Target, the protein component of ribonuclease P from Proteinivorax: MANFLPLKKDSEFRHIYKVGFSKATKHLVVYCIKNDDNNRLPRIGFVASKKIGNAVVRNRYRRLMKEALKTVNEFSGYDLIVLARPRIVKADFKTICKDVNFLLKRQNIFR

Starting antibody Fv: VH: EVKLQESGPSLVKPSQTLSLTCSVTGDSIKNGAWSWIRQFPGNRLEYMGFVSSNGSTDYNPSLKSRISITRDTSKNQYYLDLNSVTTEDTAVYYCANPLLAYWGQGTTVTVSS VL: DIELTQSPATLSVTPGNSVSISCRASQSIPALFGIYKFFWYQQKSHESPRLLIKYATELQSGIPSRFSGSGSGTDFTLSINSVETEDLAVYFCQQYYGNLYTFGGGTKLEIK

The two are predicted to dock like this:
Amino acid sequence: MANFLPLKKDSEFRHIYKVGFSKATKHLVVYCIKNDDNNRLPRIGFVASKKIGNAVVRNRYRRLMKEALKTVNEFSGYDLIVLARPRIVKADFKTICKDVNFLLKRQNIFR
Amino acid sequence: EVKLQESGPSLVKPSQTLSLTCSVTGDSIKNGAWSWIRQFPGNRLEYMGFVSSNGSTDYNPSLKSRISITRDTSKNQYYLDLNSVTTEDTAVYYCANPLLAYWGQGTTVTVSS
Amino acid sequence: DIELTQSPATLSVTPGNSVSISCRASQSIPALFGIYKFFWYQQKSHESPRLLIKYATELQSGIPSRFSGSGSGTDFTLSINSVETEDLAVYFCQQYYGNLYTFGGGTKLEIK
């Protein structure tokens, strides 16, 4: 079960988006940046744009992505943005969990 | 000062593998992304792929079946292998770190029998 | 799968005059966190490309302030205010969305 802290500052989101590396599924994108500090928790931001739906829908899918990320193995040394794509509204929680784990694996985040 | 330098053969025969080395000084290839980009006769630029700081790779889909980008962090070098070349692969090959705005000087590779 | 179309293919200008180079994307480029991953490069004869503008509007360190970038969505512009003879080059736009870098076809700037 992964443990992490939120990204808080707009500048942190902007930095990861500018210089981070990404991979995507139909439902979501993971941007990552190496922080080289294995002694602190990862900082993770969850993003859903207005293309996803109204505020209620966006909050739902941000929460689902957050819960899905908690289900992966623990990791360190990376900060992430998890971005919903419009097709995420057609995915169930099991699919979101599978996509999150797949993308983190493809980004070599788990050792 | 970060410097990138390409090296490898200038002439490769069709059907062979083109292999190039990028030697990096002034920064560690453990940081950032390290790319190969080529420029065809007539100036068209084509992004080929990169290897990231975490060792993952991302390739141009048009090359995905033929390309491999690897690295050796102990030598601070990264490599391009392009399989099954044809005359259409004749180009100037650049190593680059576009996010840091560093480009090698380029090396001309001609594919000819 | 985003194609970039630059126009014009060739520009001829008298030093001191200003020019604009257009780059049109086949699909809208998203501005996530207020950022377009859109870049402009200069390539002089027998040289490698040099980064001029990053993130559509940010001037790269060491680049003269006569260069500027603007645009959004599908339409991006490189502007050169008061062109100098040293600006003779080919100029390329480049975008990075969907894990693929793509370049425009280039615009050749000639000095009269």
């Amino acid at each position: 079960m992964a443990n992490f802290l939120p990204l808080k500052k707009d500048s942190e989101f902007r930095h990861i988006y500018k210089v981070g590396f990404s991979k995507a599924t139909k439902h979501l994108v993971v941007y990552c940046i190496k922080n080289d500090d294995n002694n602190r928790l990862p900082r993770i931001g969850f993003v859903a744009s207005k293309k996803i739906g109204n505020a209620v829908v966006r909050n739902r899918y941000r929460r689902l992505m957050k819960e899905a990320l908690k289900t992966v193995n623990e990791f360190s040394g990376y900060d992430l943005i998890v971005l919903a794509r419009p097709r995420i509204v057609k995915a169930d929680f099991k699919t979101i969990c599978k996509d999150v784990n797949f993308l983190l694996k493809r980004q070599n985040i788990f050792r | 000062e970060v410097k990138l330098q390409e090296s490898g053969p200038s002439l490769v025969k069709p059907s062979q593998t083109l292999s190039l080395t990028c030697s990096v000084t002034g920064d560690s290839i453990k940081n950032g992304a390290w790319s190969w980009i080529r420029q065809f006769p007539g100036n068209r630029l084509e992004y080929m792929g990169f290897v990231s700081s975490n060792g993952s790779t991302d390739y141009n889909p048009s090359l995905k079946s033929r390309i491999s980008i690897t690295r050796d962090t102990s030598k601070n070098q990264y490599y391009l292998d392009l399989n099954s070349v044809t005359t259409e692969d004749t180009a100037v090959y650049y190593c680059a770190n576009p996010l840091l705005a560093y480009w090698g000087q380029g090396t001309t590779v001609t594919v000819s029998s | 799968d985003i194609e970039l179309t630059q126009s014009p293919a060739t520009l001829s200008v008298t030093p001191g005059n200003s020019v604009s180079i257009s780059c049109r994307a086949s699909q809208s480029i998203p501005a996530l966190f207020g950022i377009y991953k859109f870049f402009w490069y200069q390539q002089k004869s027998h040289e490698s490309p040099r980064l001029l503008i990053k993130y559509a509007t940010e001037l790269q360190s060491g680049i003269p302030s006569r260069f500027s970038g603007s645009g959004s969505g599908t339409d991006f512009t490189l502007s050169i205010n008061s062109v100098e003879t040293e600006d003779l080059a080919v100029y390329f736009c480049q975008q990075y969305y969907g894990n693929l870098y793509t370049f425009g076809g280039g615009t050749k700037l000639e000095i009269k």

The site runs from a helix bearing F13, R14, Y17 and K18 across strands carrying F21, K23, V29, V47 and I81, and reaches R106 to N108. Antibody residues take the prefix H: or L: and are numbered sequentially along each chain; target residues have no prefix. All structures and binding outcomes here are computed, not measured. Each variant is compared with the reference, the best design so far.

Q: What happens with L to M at position L:32 and F to L at L:33, both in CDR-L1?

A: The predicted loss is large. L:F33 nestles among F13, R14, Y17, V47 and I81, whereas leucine holds only R14. L:M32 stays against Y17 and trades L83 for I81. Taking the ring out of this mostly hydrophobic pocket is the likelier cause.

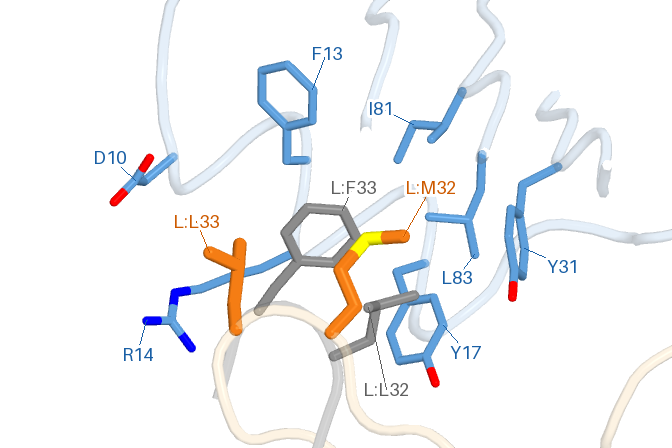
L:L32M and L:F33L near F13, R14, Y17 and I81, with old side chains gray, new ones orange and target residues blue. The close-ups each come from a single predicted structure, whose polar contacts are dashed; the description keeps to bonds found in a majority of the models.

Q: What about K to Y at L:37 with Y to Q at L:55?

A: This variant is predicted to bind far worse. In the reference, L:K37 lies against Y17 and L:Y55 against K18, each hydrogen bonding to its partner's backbone. The variant has no reliable placement, so its contacts cannot be read.

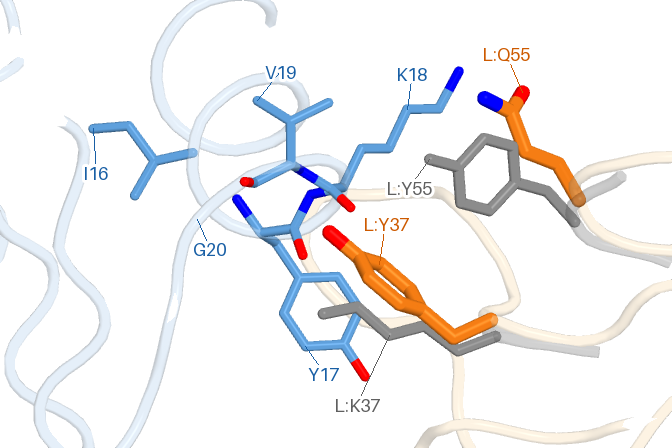
L:K37Y and L:Y55Q, overlaid on the reference pose near Y17 and K18.

Q: How do N to E at H:31 and S to N at H:52 fare?

A: Predicted binding is about the same. H:N52 rests against F21 as the serine does. H:31, previously without a steady contact, now puts a negative charge near D36, an unpromising pairing with no evident net cost.

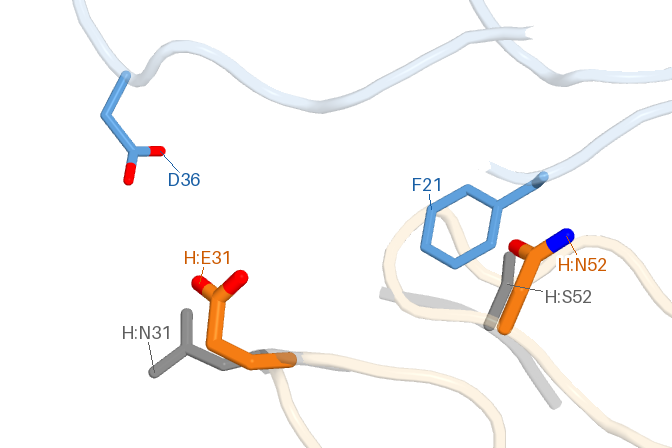
H:N31E and H:S52N with D36 and F21.

Q: What follows from P to A at L:30 and F to S at L:33?

A: The modelled interaction gets much weaker. L:A30 gains a backbone hydrogen bond to Y17, which proline only grazes. L:S33 hydrogen bonds to D10 and R14 but gives up F13, Y17, V47 and I81. Although L:L32 reaches the latter two, the new contacts apparently cannot replace a buried ring.

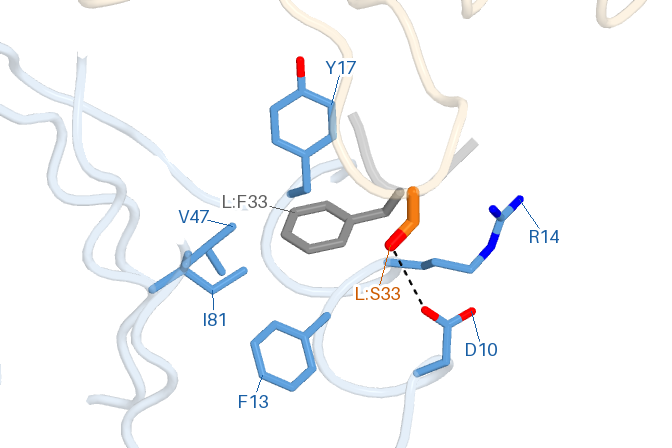
L:F33S among D10, F13, R14, Y17, V47 and I81.

Q: What do S to D at H:53 and G to L at L:98 do?

A: They are expected to enhance affinity, and this variant becomes the reference. H:D53 settles against F21 and K34, which serine only skims, and its charge suits the lysine. In CDR-L3, L:L98 covers A24 and V29, where glycine makes no steady contact. H:D58 also gains a salt bridge with K23. Either substitution could be responsible.

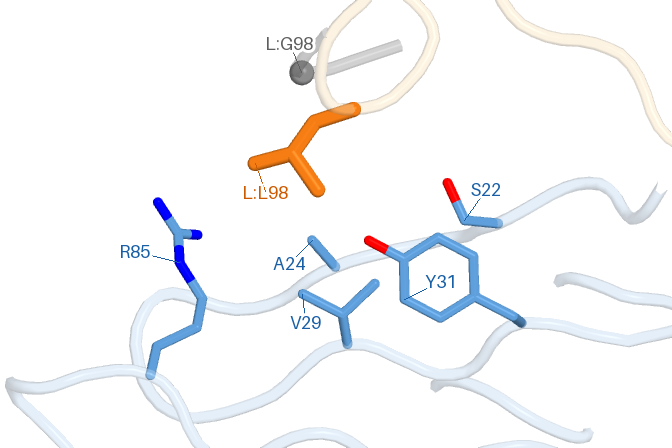
L:G98L beside A24 and V29.

Q: Does anything change with S to T at H:52 and L to A at H:99?

A: Computed binding stays roughly level. Threonine keeps the contact with F21, and alanine loses only the leucine's faint touch on K18 and V19, so there seems little to lose.

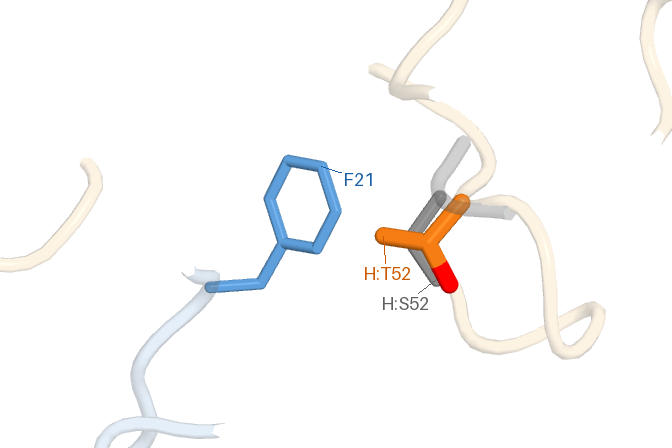
H:S52T next to F21.

Q: And S to R at H:52 with L to T at L:98?

A: The pair is predicted to be about neutral. Arginine also lies against F21, while L:T98 has only a loose hold on A24 and V29. New hydrogen bonds, from H:N54 to Y78 and H:S56 to the R106 backbone, may offset that.

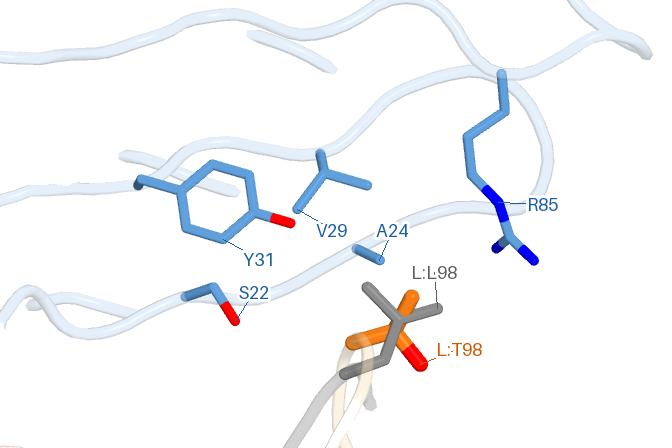
L:L98T near S22, A24, V29 and R85.

Q: What comes of S to A at H:56 and P to R at L:30?

A: Expected affinity hardly moves. H:A56 keeps Q107 and adds F21. L:R30 exchanges a slight contact with Y17 for a hydrogen bond to S49, but sits near the positive K51, so attraction and repulsion may cancel.

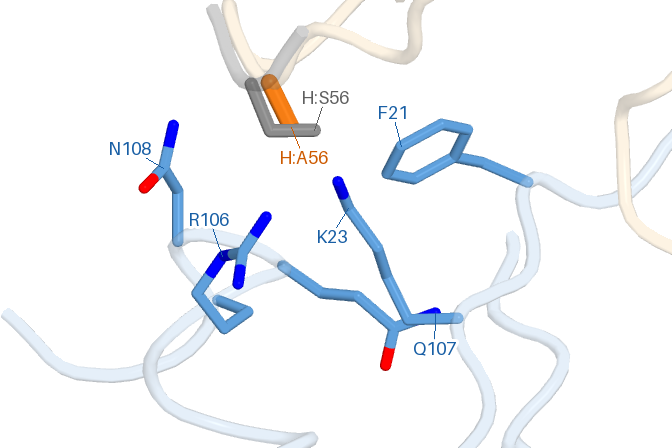
H:S56A with F21 and Q107.

Q: How about P to H at H:98 and Y to T at L:96?

A: This variant is predicted to bind better and takes over as the reference. In CDR-H3, H:H98 brings a ring against F21, where proline has no steady contact. Neither residue at L:96 engages the target, so histidine is the more plausible contributor, though it is not tested alone. Hydrogen bonds also form from H:D53 to K34 and H:N54 to Y78.

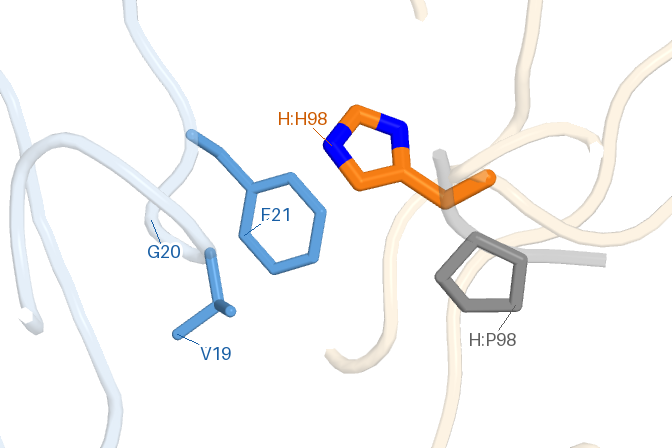
H:P98H beside V19, G20 and F21.

Q: What is the effect of D to N at H:53 with Y to D at L:55?

A: The pair is computed to be strongly unfavorable. H:N53 loses K34 and only brushes F21. L:D55 forms a salt bridge with K18, but the tyrosine's hydrogen bond to that backbone is gone. The antibody shifts, and H:F50 and H:S52 leave F21. A charge pair evidently does not guarantee a good fit.

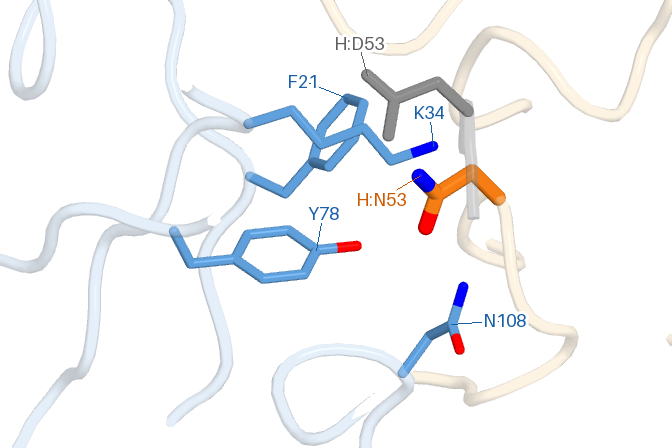
H:D53N with F21, K34, Y78 and N108.

Q: What about D to V at H:58 and Y to N at L:55?

A: They are expected to reduce affinity. Valine still touches K23 but cannot form the salt bridge, and L:N55 scarcely reaches K18, losing the tyrosine's packing and hydrogen bond. Both lysines are held less well, so either change may matter.

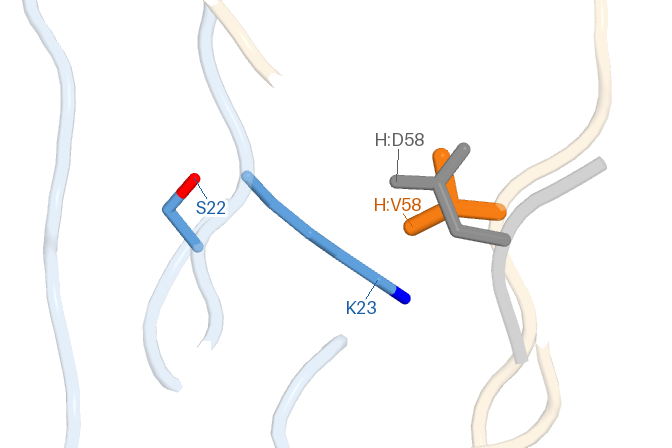
H:D58V near S22 and K23.

Q: How does D to S at H:53 fare alongside Y to R at L:97?

A: There is no clear predicted change. The restored serine loses the backbone hydrogen bond to K34 and loosens on F21, while L:R97 drops a marginal contact with R85. This suggests that H:D53 is not essential, and that L:55 may be behind the loss seen with H:N53.

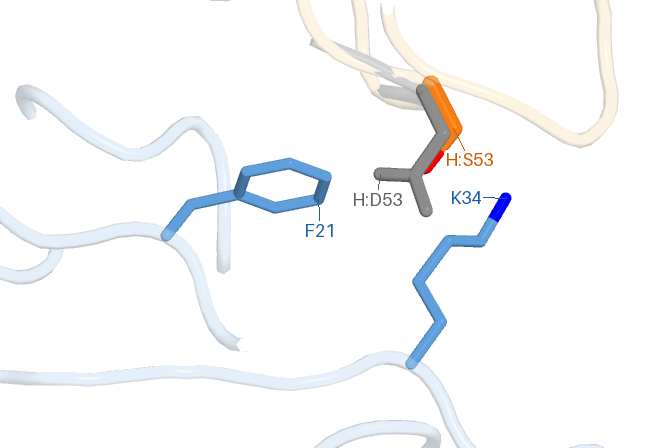
H:D53S with F21 and K34.

Q: What happens with D to Y at H:58 and K to M at L:37?

A: The variant is predicted to bind far worse, and its position on the target is uncertain. Tyrosine lacks the charge that pairs with K23, and methionine lacks the amine that can hydrogen bond to the Y17 backbone. These are plausible causes, with no dependable contacts to confirm them.

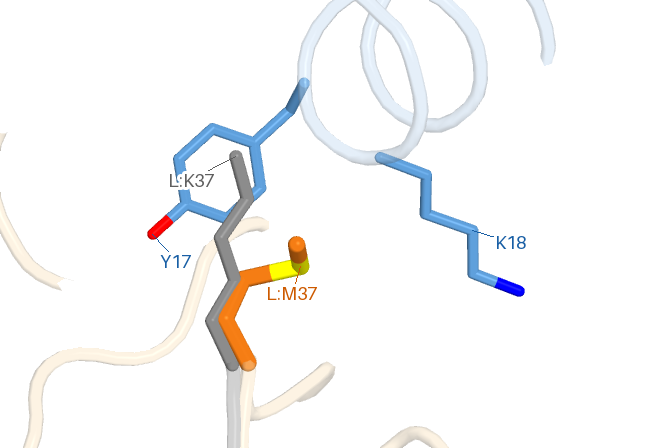
L:K37M, overlaid on the reference pose near Y17 and K18.

Q: What do A to G at H:33 and N to G at H:54 bring?

A: A predicted gain, making this the new reference. H:G33 eases away from F21. H:G54 loses the asparagine's hydrogen bonds to Y78 and Q107 but keeps the backbone bond to N108. Meanwhile, H:S56 bonds to the R106 backbone and H:L99 meets V19. Direct contacts do not explain the gain; glycine may let the loops settle more comfortably.

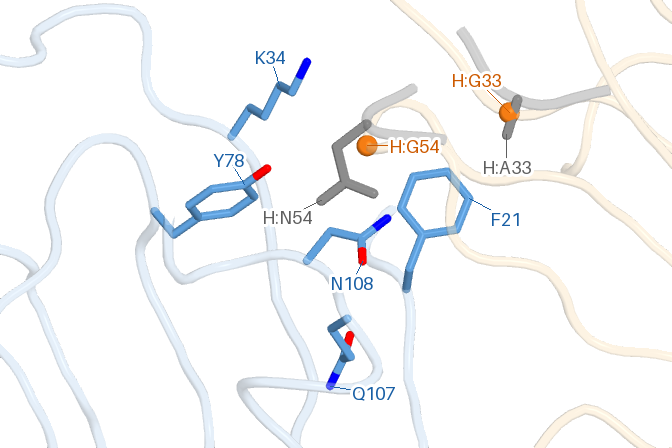
H:A33G and H:N54G near F21, Y78, Q107 and N108.

Q: What follows from G to N at H:33 with L to P at L:98?

A: The modelled interaction is about as strong as before. H:N33 lies against F21, and L:P98 keeps V29 while adding A24, R85 and a backbone hydrogen bond to S22. Losses elsewhere, including the salt bridge from H:D58 to K23, may balance these gains.

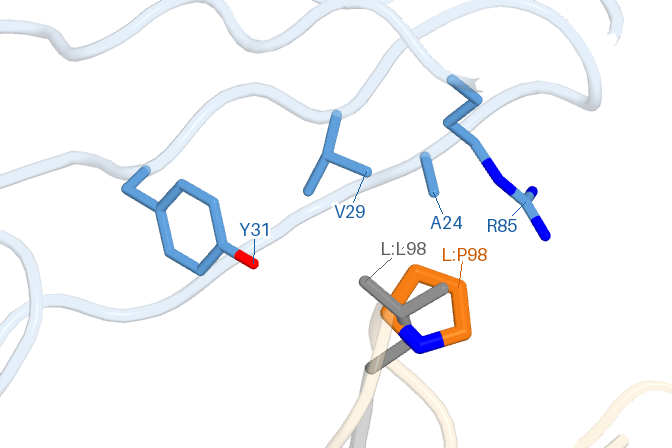
L:L98P among A24, V29 and R85.

The best design overall carries A to G at H:33, S to D at H:53, N to G at H:54, P to H at H:98, Y to T at L:96 and G to L at L:98. It is predicted to bind far better than the start, with a confidently modelled interface.

Final sequence: VH: EVKLQESGPSLVKPSQTLSLTCSVTGDSIKNGGWSWIRQFPGNRLEYMGFVSDGGSTDYNPSLKSRISITRDTSKNQYYLDLNSVTTEDTAVYYCANHLLAYWGQGTTVTVSS VL: DIELTQSPATLSVTPGNSVSISCRASQSIPALFGIYKFFWYQQKSHESPRLLIKYATELQSGIPSRFSGSGSGTDFTLSINSVETEDLAVYFCQQTYLNLYTFGGGTKLEIK

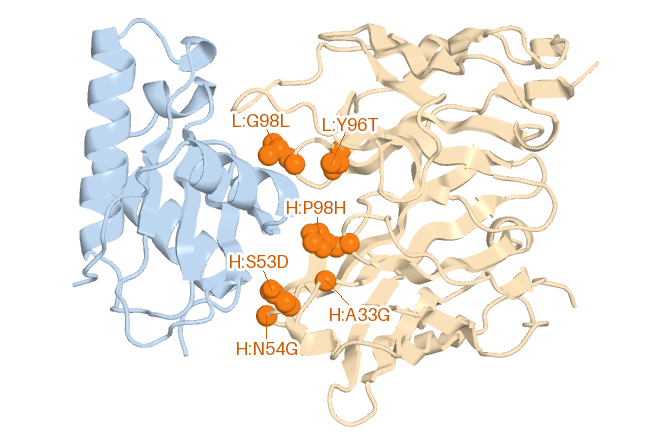
The final complex, with the target pale blue, the antibody pale orange and side chains that differ from the start as orange spheres.

So what does this target want? Since substitutions come in pairs, single positions are judged by inference. On the helix side, the predictions favor an aromatic ring at L:33 among F13, Y17, V47 and I81. They also favor lysine at L:37 and tyrosine at L:55, which combine packing with hydrogen bonds to the Y17 and K18 backbone, while L:E58 pairs with the K18 charge.

On the strands, they favor surrounding F21 with H:F50, H:S52, H:D53 and H:H98, and covering V29 with a nonpolar residue at L:98, though threonine is tolerated. Acidic residues at H:53 and H:58 suit K34 and K23, but neither appears indispensable. H:52 accepts varied side chains, and glycine fits at H:54 beside N108.

The changes to avoid are shrinking L:F33 and replacing L:K37 or L:Y55: every variant that does so is predicted to bind worse, even when it adds a hydrogen bond or salt bridge.